# Reading a minibinder's interface with a Streptomyces NUDIX protein

The target is a NUDIX domain-containing protein from Streptomyces, possibly just one domain of it: MIECVRAVLLTPAGRLLLIRRTWPGATPYRVFPGGHVEPDDPGLRAALVREIREETGAEPQITGLLHVLADAHQRQYFYLARIRSWSRRTAPVRSSPTRTAASTGSRKSR

The starting binder has 90 residues: MKKKKKTNILIILIQIFGVPDNDDKDDDGWEVDGDLSLEEAFESAIKMIKPQVKNKKEFEEFMRASSEGGEEFFRIIPRFIRRIIRRRRR

Co-folded model of the target and the binder:
């Protein structure tokens, strides 16, 4: 069972911030910001703060748990959260034999 | 209604965009896609699920229930979306 934390992340204008993910040979898709809970995380909210900082460069203000999705493989905790400002962040596709990463390289992390 | 309808829309988006992660996620590229209105996010979600619909009648019922928004909306929408999403690879 994999545990994930996700944020329904709202800007001051009430707009929704999403992550566009790309996969070799497939159509890009959108997910809510977040990721896997790691063994070293002190709890679910701390894991979410870590993921949102990694993806946006900012600290979210978490309002509370909104919804949980679970199936046989994964349990995802969706929190409602606000963010005041954010910066665009990217991570390149790691193993794309036909797509060559630019020499400058993108900023990391998932 | 505004808070209740906004919450309903958010739950729908969670059901559609909350696809389980792939074991190969470290290979995914990603970027912040900017900010979207709830309407824009809903349109994007509908575009994603529309090709996966096997039954036009069920899809029309989903669209009607989404626009009317009532207690029945809460009961049927999550089950309908979960059925569609489970048939996707991711």
């Amino acid at each position: 069972m994999i545990e994930c934390v996700r944020a329904v992340l709202l800007t001051p204008a009430g707009r929704l911030l999403l992550i566009r993910r790309t996969w070799p040979g497939a159509t890009p898709y959108r997910v809510f910001p977040g990721g896997h809970v790691e063994p070293d995380d002190p709890g679910l909210r701390a894991a979410l703060v870590r993921e949102i900082r990694e993806e946006t460069g900012a600290e979210p203000q978490i309002t509370g748990l909104l919804h949980v999705l679970a199936d046989a493989h994964q349990r995802q905790y969706f929190y409602l959260a606000r963010i005041r400002s954010w910066s665009r962040r990217t991570a390149p596709v790691r193993s794309s034999p036909t797509r060559t990463a630019a020499s400058t390289g993108s900023r990391k992390s998932r | 209604m505004k808070k209740k309808k906004k919450t309903n829309i958010l739950i729908i988006l969670i059901q559609i965009f909350g696809v389980p992660d792939n074991d190969d996620k470290d290979d995914d590229g990603w970027e912040v896609d900017g900010d979207l209105s709830l309407e824009e996010a809903f349109e994007s979600a509908i575009k994603m699920i529309k090709p996966q619909v096997k039954n036009k009648k069920e899809f029309e019922e989903f669209m009607r229930a989404s626009s009317e928004g009532g207690e029945e909306f809460f009961r049927i929408i999550p089950r309908f979306i979960r059925r569609i999403i489970r048939r996707r690879r991711r």

The site has two main parts. The binder's first helix lies against target V8, F32, L66, H67, L69 and F78. Binder residues 29 to 36, a strand and its flanking loops, pair with the target backbone from L16 to T22, among several target arginines.

Nothing here is measured in a laboratory: every structure, and every effect called from it, is a computed prediction. Each candidate is made from the best design so far, the template, and compared with it. Changes always name binder residues.

## 1. E31W and V32N

E31 pairs its backbone with target R20 and forms a salt bridge to it, while V32 rests against target L17. With both changes, the binder is expected to bind far less tightly. No reliable placement emerges. Losing a charge pair and a hydrophobic contact together may be the cause, but the two cannot be separated.

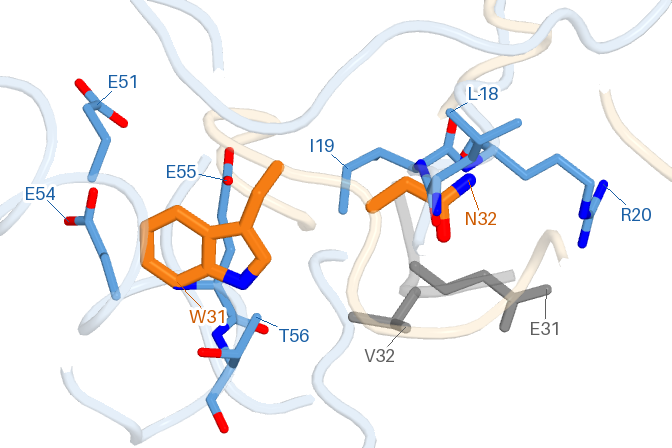
E31W and V32N overlaid on the template's pose near target R20 and E55, with old side chains gray, new ones orange and target residues blue. Dashes in these pictures mark polar contacts in a single prediction; the discussion ignores those that don't recur across predictions.

## 2. D27I and E40N

D27 shares a backbone hydrogen bond with target R94, and E40 forms a salt bridge with target R15. Predicted binding by this variant trails the template's by a wide margin, and its pose is uncertain. Removing two acids from beside an arginine-rich surface plausibly weakens the electrostatic attraction.

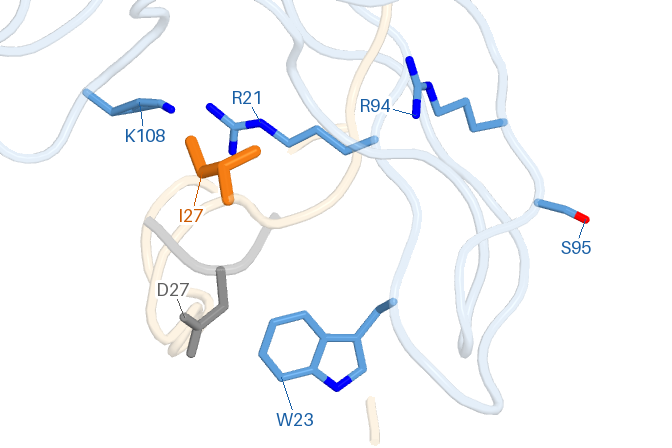
D27I with target R21, W23 and R94.

## 3. D21S and E31R

D21 forms a salt bridge with target R21 and hydrogen bonds to target H36 and Q74; E31 pairs with target R20. The modelled association seems to hold, and the template stays. S21 only grazes target Y29. R31 sits close to the like charges of target R20 and R88 but keeps its backbone bond, suggesting that strand pairing matters more here than the salt bridge.

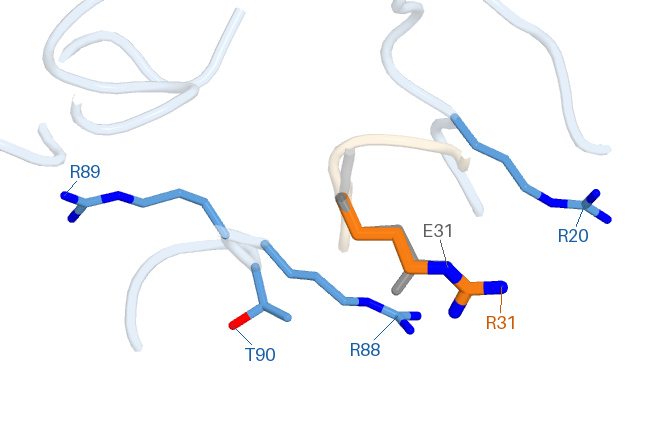
E31R with target R20, R88, R89 and T90.

## 4. D26G and P78D

D26 only brushes target R110, and P78, in the fourth helix, has no lasting target contact. These changes probably leave the binder binding less tightly, according to the prediction. There is no dependable pose, and the old contacts do not explain the loss.

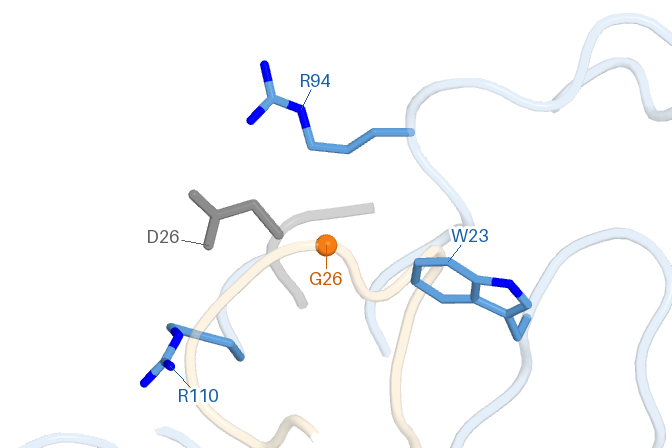
D26G overlaid on the template's pose near target W23, R94 and R110.

## 5. I14W and W30Y

I14 nestles among target V8, F32, L66, H67, L69 and F78. W30 lies against target I19, E55, R89 and A91. With this pair, the binder is expected to bind less tightly. The complex cannot be placed with confidence. Tryptophan may crowd the helix patch, or tyrosine may cover too little of the surface beside the strand.

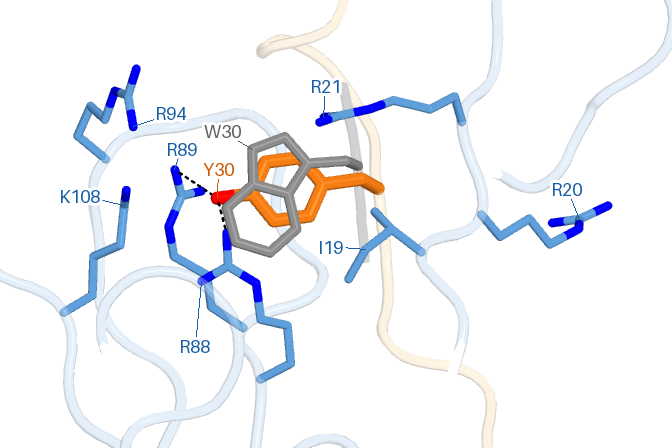
W30Y with target I19, R20, R21 and R89.

## 6. K25G and R90H

K25 lightly touches target R21 and R110, while the binder's terminal R90 has no regular partner. Computed binding resembles the template's, so neither change is kept. G25 still skims target R21 and H90 remains free, as expected for peripheral positions.

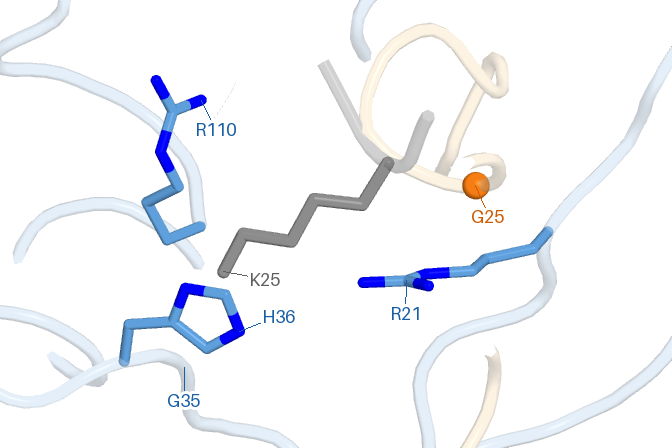
K25G with target R21, H36 and R110.

## 7. V32L and L38I

V32 contacts target L17 and makes backbone hydrogen bonds with target R88 and R89. L38, in the second helix, has no steady contact. The predicted association seems to improve, and this candidate becomes the template.

L32 now lies against target L17, T56 and R89, and I38 meets target L10 and L16. The backbone bonds to target R88 and R89 disappear, as does binder D27's bond to target R94. Better hydrophobic packing probably outweighs these losses, though either change could supply it.

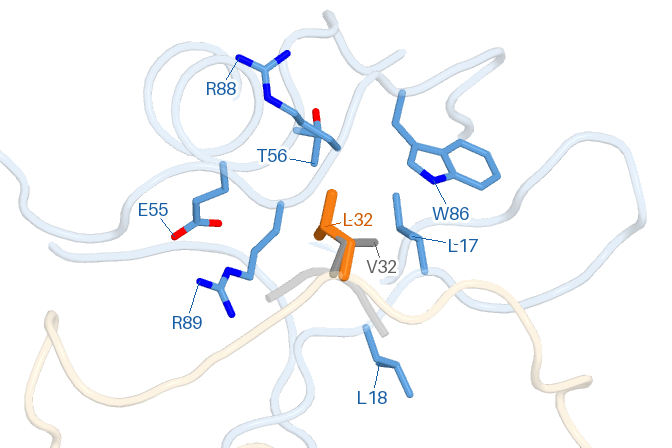
V32L with target L17, T56, W86 and R89.

## 8. E31D and L32D

E31 still holds target R20 through backbone and side chain, and L32 sits against target L17, T56 and R89. The two aspartates probably loosen binding, as modelled. The binder adopts a different pose, with D31 disengaged and D32 just reaching target W86. A carboxylate is likely a poor substitute for leucine beside target L17.

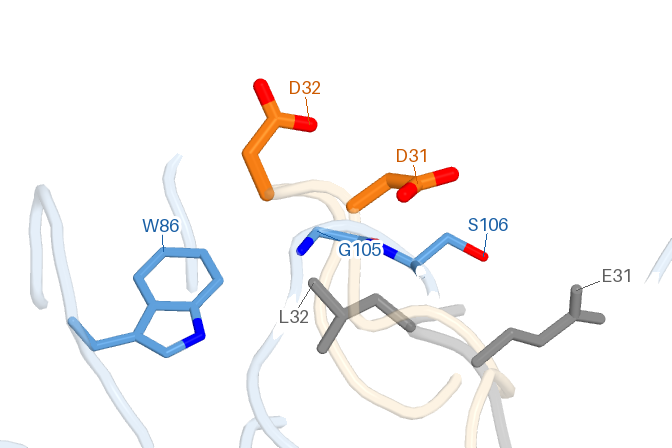
L32D and E31D near target W86, G105 and S106, with the old binder overlaid on the new pose.

## 9. D28A and E31D

D28 leans on target W23, and E31 pairs with target R20. With these changes, the binder is expected to bind about as tightly, and the template stands. A28 makes only glancing contacts, while D31 preserves both the backbone bond and the salt bridge. That points to L32D as the likelier problem in candidate 8.

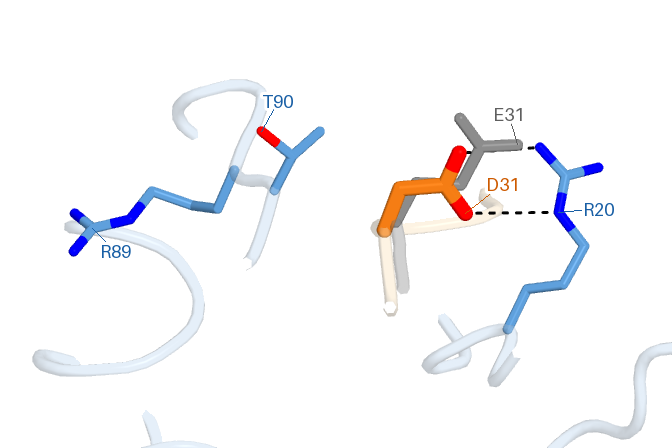
E31D with target R20, R89 and T90.

## 10. D27K and D35W

In this template D27 has no stable contact, and D35 makes a backbone hydrogen bond to target R15. Predicted binding trails the template's. K27 finds no partner, W35 keeps the bond, and binder I38 loses target L10. As in candidate 2, removing acids near a basic surface may be costly.

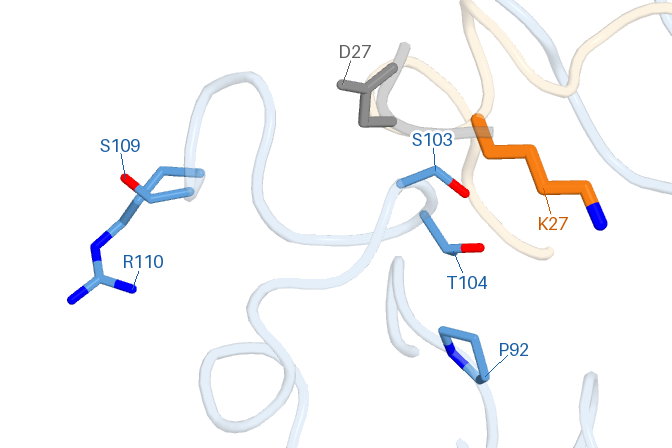
D27K with target P92, S109 and R110.

## 11. D23H and D26I

D23 rests against target W23, while D26 has no persistent contact. The computed association seems to hold, and the template is unchanged. H23 lets go of the target and I26 picks up target R94, perhaps an even trade. Evidently some of this loop's acids are dispensable.

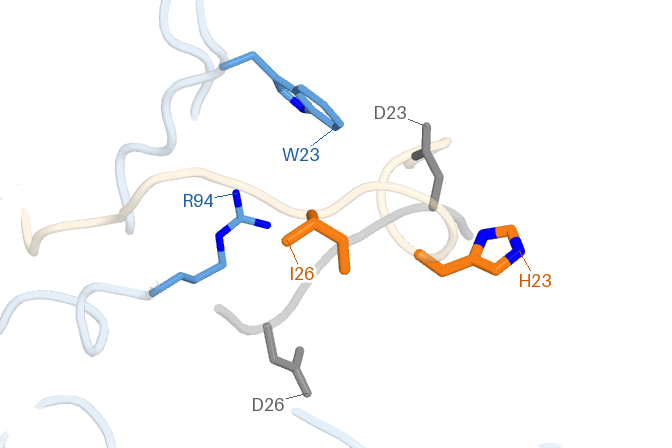
D26I and D23H near target W23 and R94, with the old binder overlaid on the new pose.

## 12. L10A and F17M

Binder L10 touches target V8, L16 and L66, and F17 touches target F32. The pair probably leaves predicted binding just as tight, and is not adopted. A10 retains only target V8, whereas M17 spreads across target L18, R30, V31 and F32. The flexible methionine may make up for the smaller alanine.

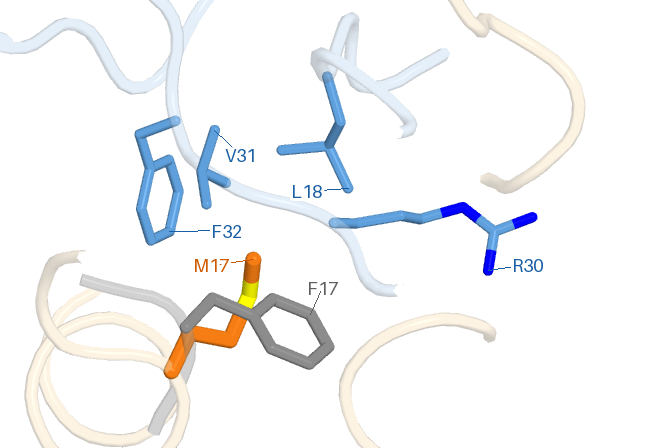
F17M with target L18, R30, V31 and F32.

## 13. L10N and L32K

Both leucines make hydrophobic contacts, binder L10 with target V8, L16 and L66, and L32 with target L17. With these replacements, the binder is expected to bind much less tightly. No trustworthy pose results. Polar groups probably suit these patches badly, and position 32 has now fared poorly with asparagine, aspartate and lysine, always alongside a second change.

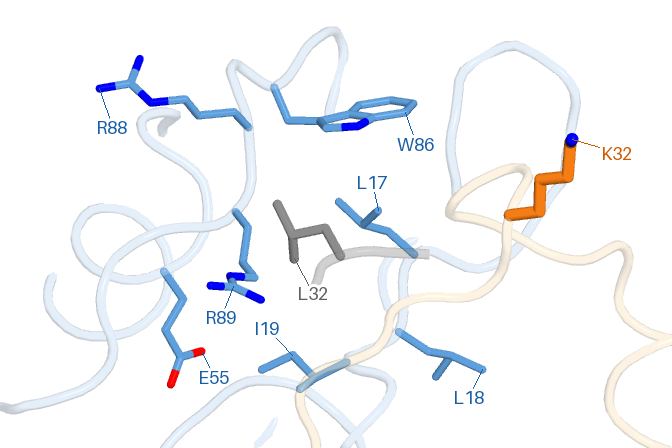
L32K overlaid on the template's pose near target L17, W86, R88 and R89.

## 14. L10Y and L36A

Binder L10 sits against target V8, L16 and L66. L36 pairs its backbone with target L16 and lays its side chain on target R30. Modelled binding falls far behind the template's. Y10 loses target L16, A36 keeps only the backbone bond, and binder L32 moves from target L17 to I19. Tyrosine's bulk or the missing leucine may disturb the fit, but these modest shifts hardly explain so large a drop.

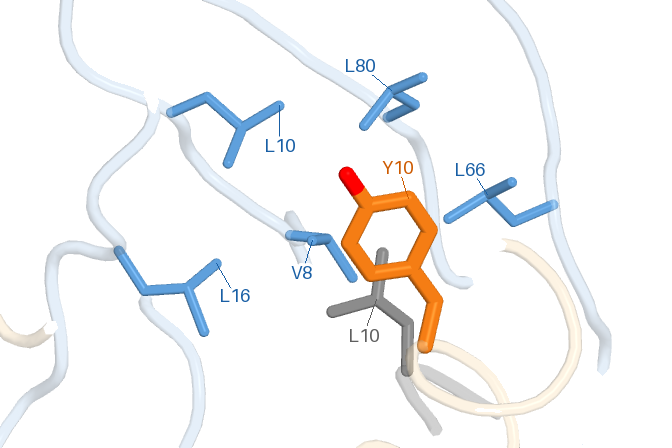
L10Y with target V8, L16 and L66.

## 15. I14F and W30Q

I14 occupies the patch around target F32 and F78, and W30 spans target I19, R21, E55 and the stretch from R89 to P92. The predicted association seems to deteriorate. The pose shifts, F14 loses target L69, and Q30 keeps only target I19 and R21, with a hydrogen bond to the latter. As in candidate 5, position 14 grows while the tryptophan goes, so either could be responsible.

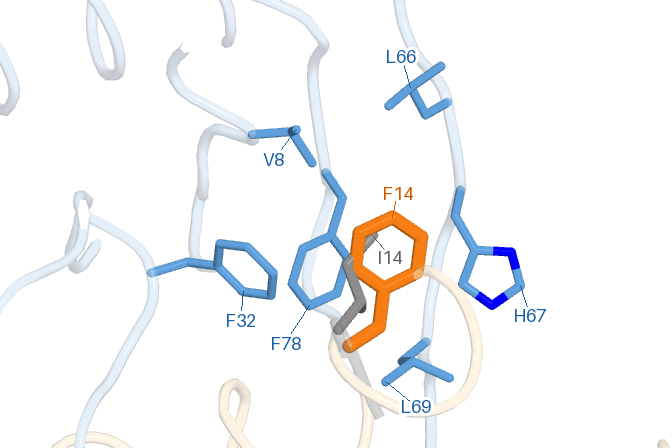
I14F with target V8, F32, H67, L69 and F78.

## 16. G18P and Q52R

G18 makes a backbone hydrogen bond to target Q76, and Q52, in the second helix, has no consistent contact. These changes probably tighten binding, by the prediction, and both enter the template. P18 trades the bond for contact with target Y29, while binder V19 and P20 settle against target Q76 and V31. R52 remains unengaged. Proline may stiffen the loop in a useful shape, although it is not tested alone.

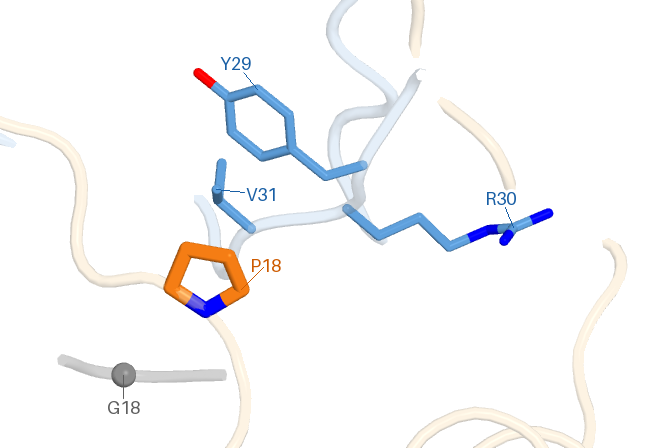
G18P near target Y29, R30 and V31, with the old binder overlaid on the new pose.

## 17. I14T and A45F

I14 touches target V8, F32, L66, H67, L69 and F78; A45, in the second helix, has no steady contact. With both changes, the binder is expected to bind more tightly, and they are kept. T14 retains only target F78, F45 stays off the interface, and binder L10 loses target L66. However, binder Q15 now rests on target L69 and binder F74 reaches target H67. The smaller threonine may let the helix reseat, or F45 may adjust the binder's own packing. The contacts do not settle which.

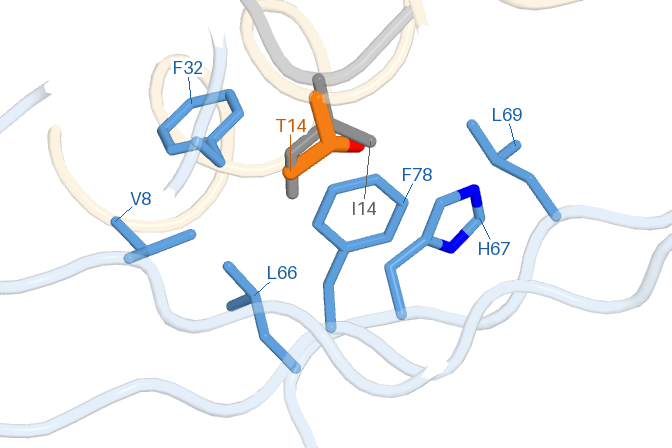
I14T with target V8, F32, L66, H67 and F78.

## The resulting design

Candidate 17 is the best overall, carrying I14T, G18P, V32L, L38I, A45F and Q52R: MKKKKKTNILIILTQIFPVPDNDDKDDDGWELDGDLSIEEAFESFIKMIKPRVKNKKEFEEFMRASSEGGEEFFRIIPRFIRRIIRRRRR

Its interface is confidently modelled, and it is predicted to bind far better than the starting design.

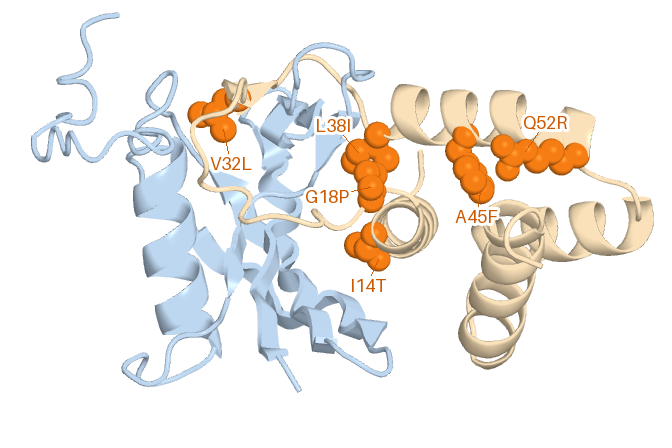
The final complex, with the target pale blue, the binder pale orange and the changed side chains as orange spheres.

## What the target wants

The predictions favor a binder strand paired along the target's edge, with backbone bonds from binder 29, 31, 33 and 36 to target T22, R20, L18 and L16. Hydrophobic side chains flank this pairing: W30 against target I19, L32 against target L17 and T56, L36 over target R30, and I38 against target L10 and L16.

Binder E31, D33 and E40 complement target R20, R30 and R15, although position 31 also accepts aspartate or even arginine in the pairs tried.

On the first helix, the predictions favor leucine or alanine at 10 and a compact residue at 14. The following loop does well with phenylalanine or methionine at 17 and proline at 18.

They disfavor polar or charged residues at 32, asparagine at 10, aromatics at 10 or 14, replacing W30, and removing D27 together with D35 or E40. Since every candidate carries two changes, each single-position preference remains an inference.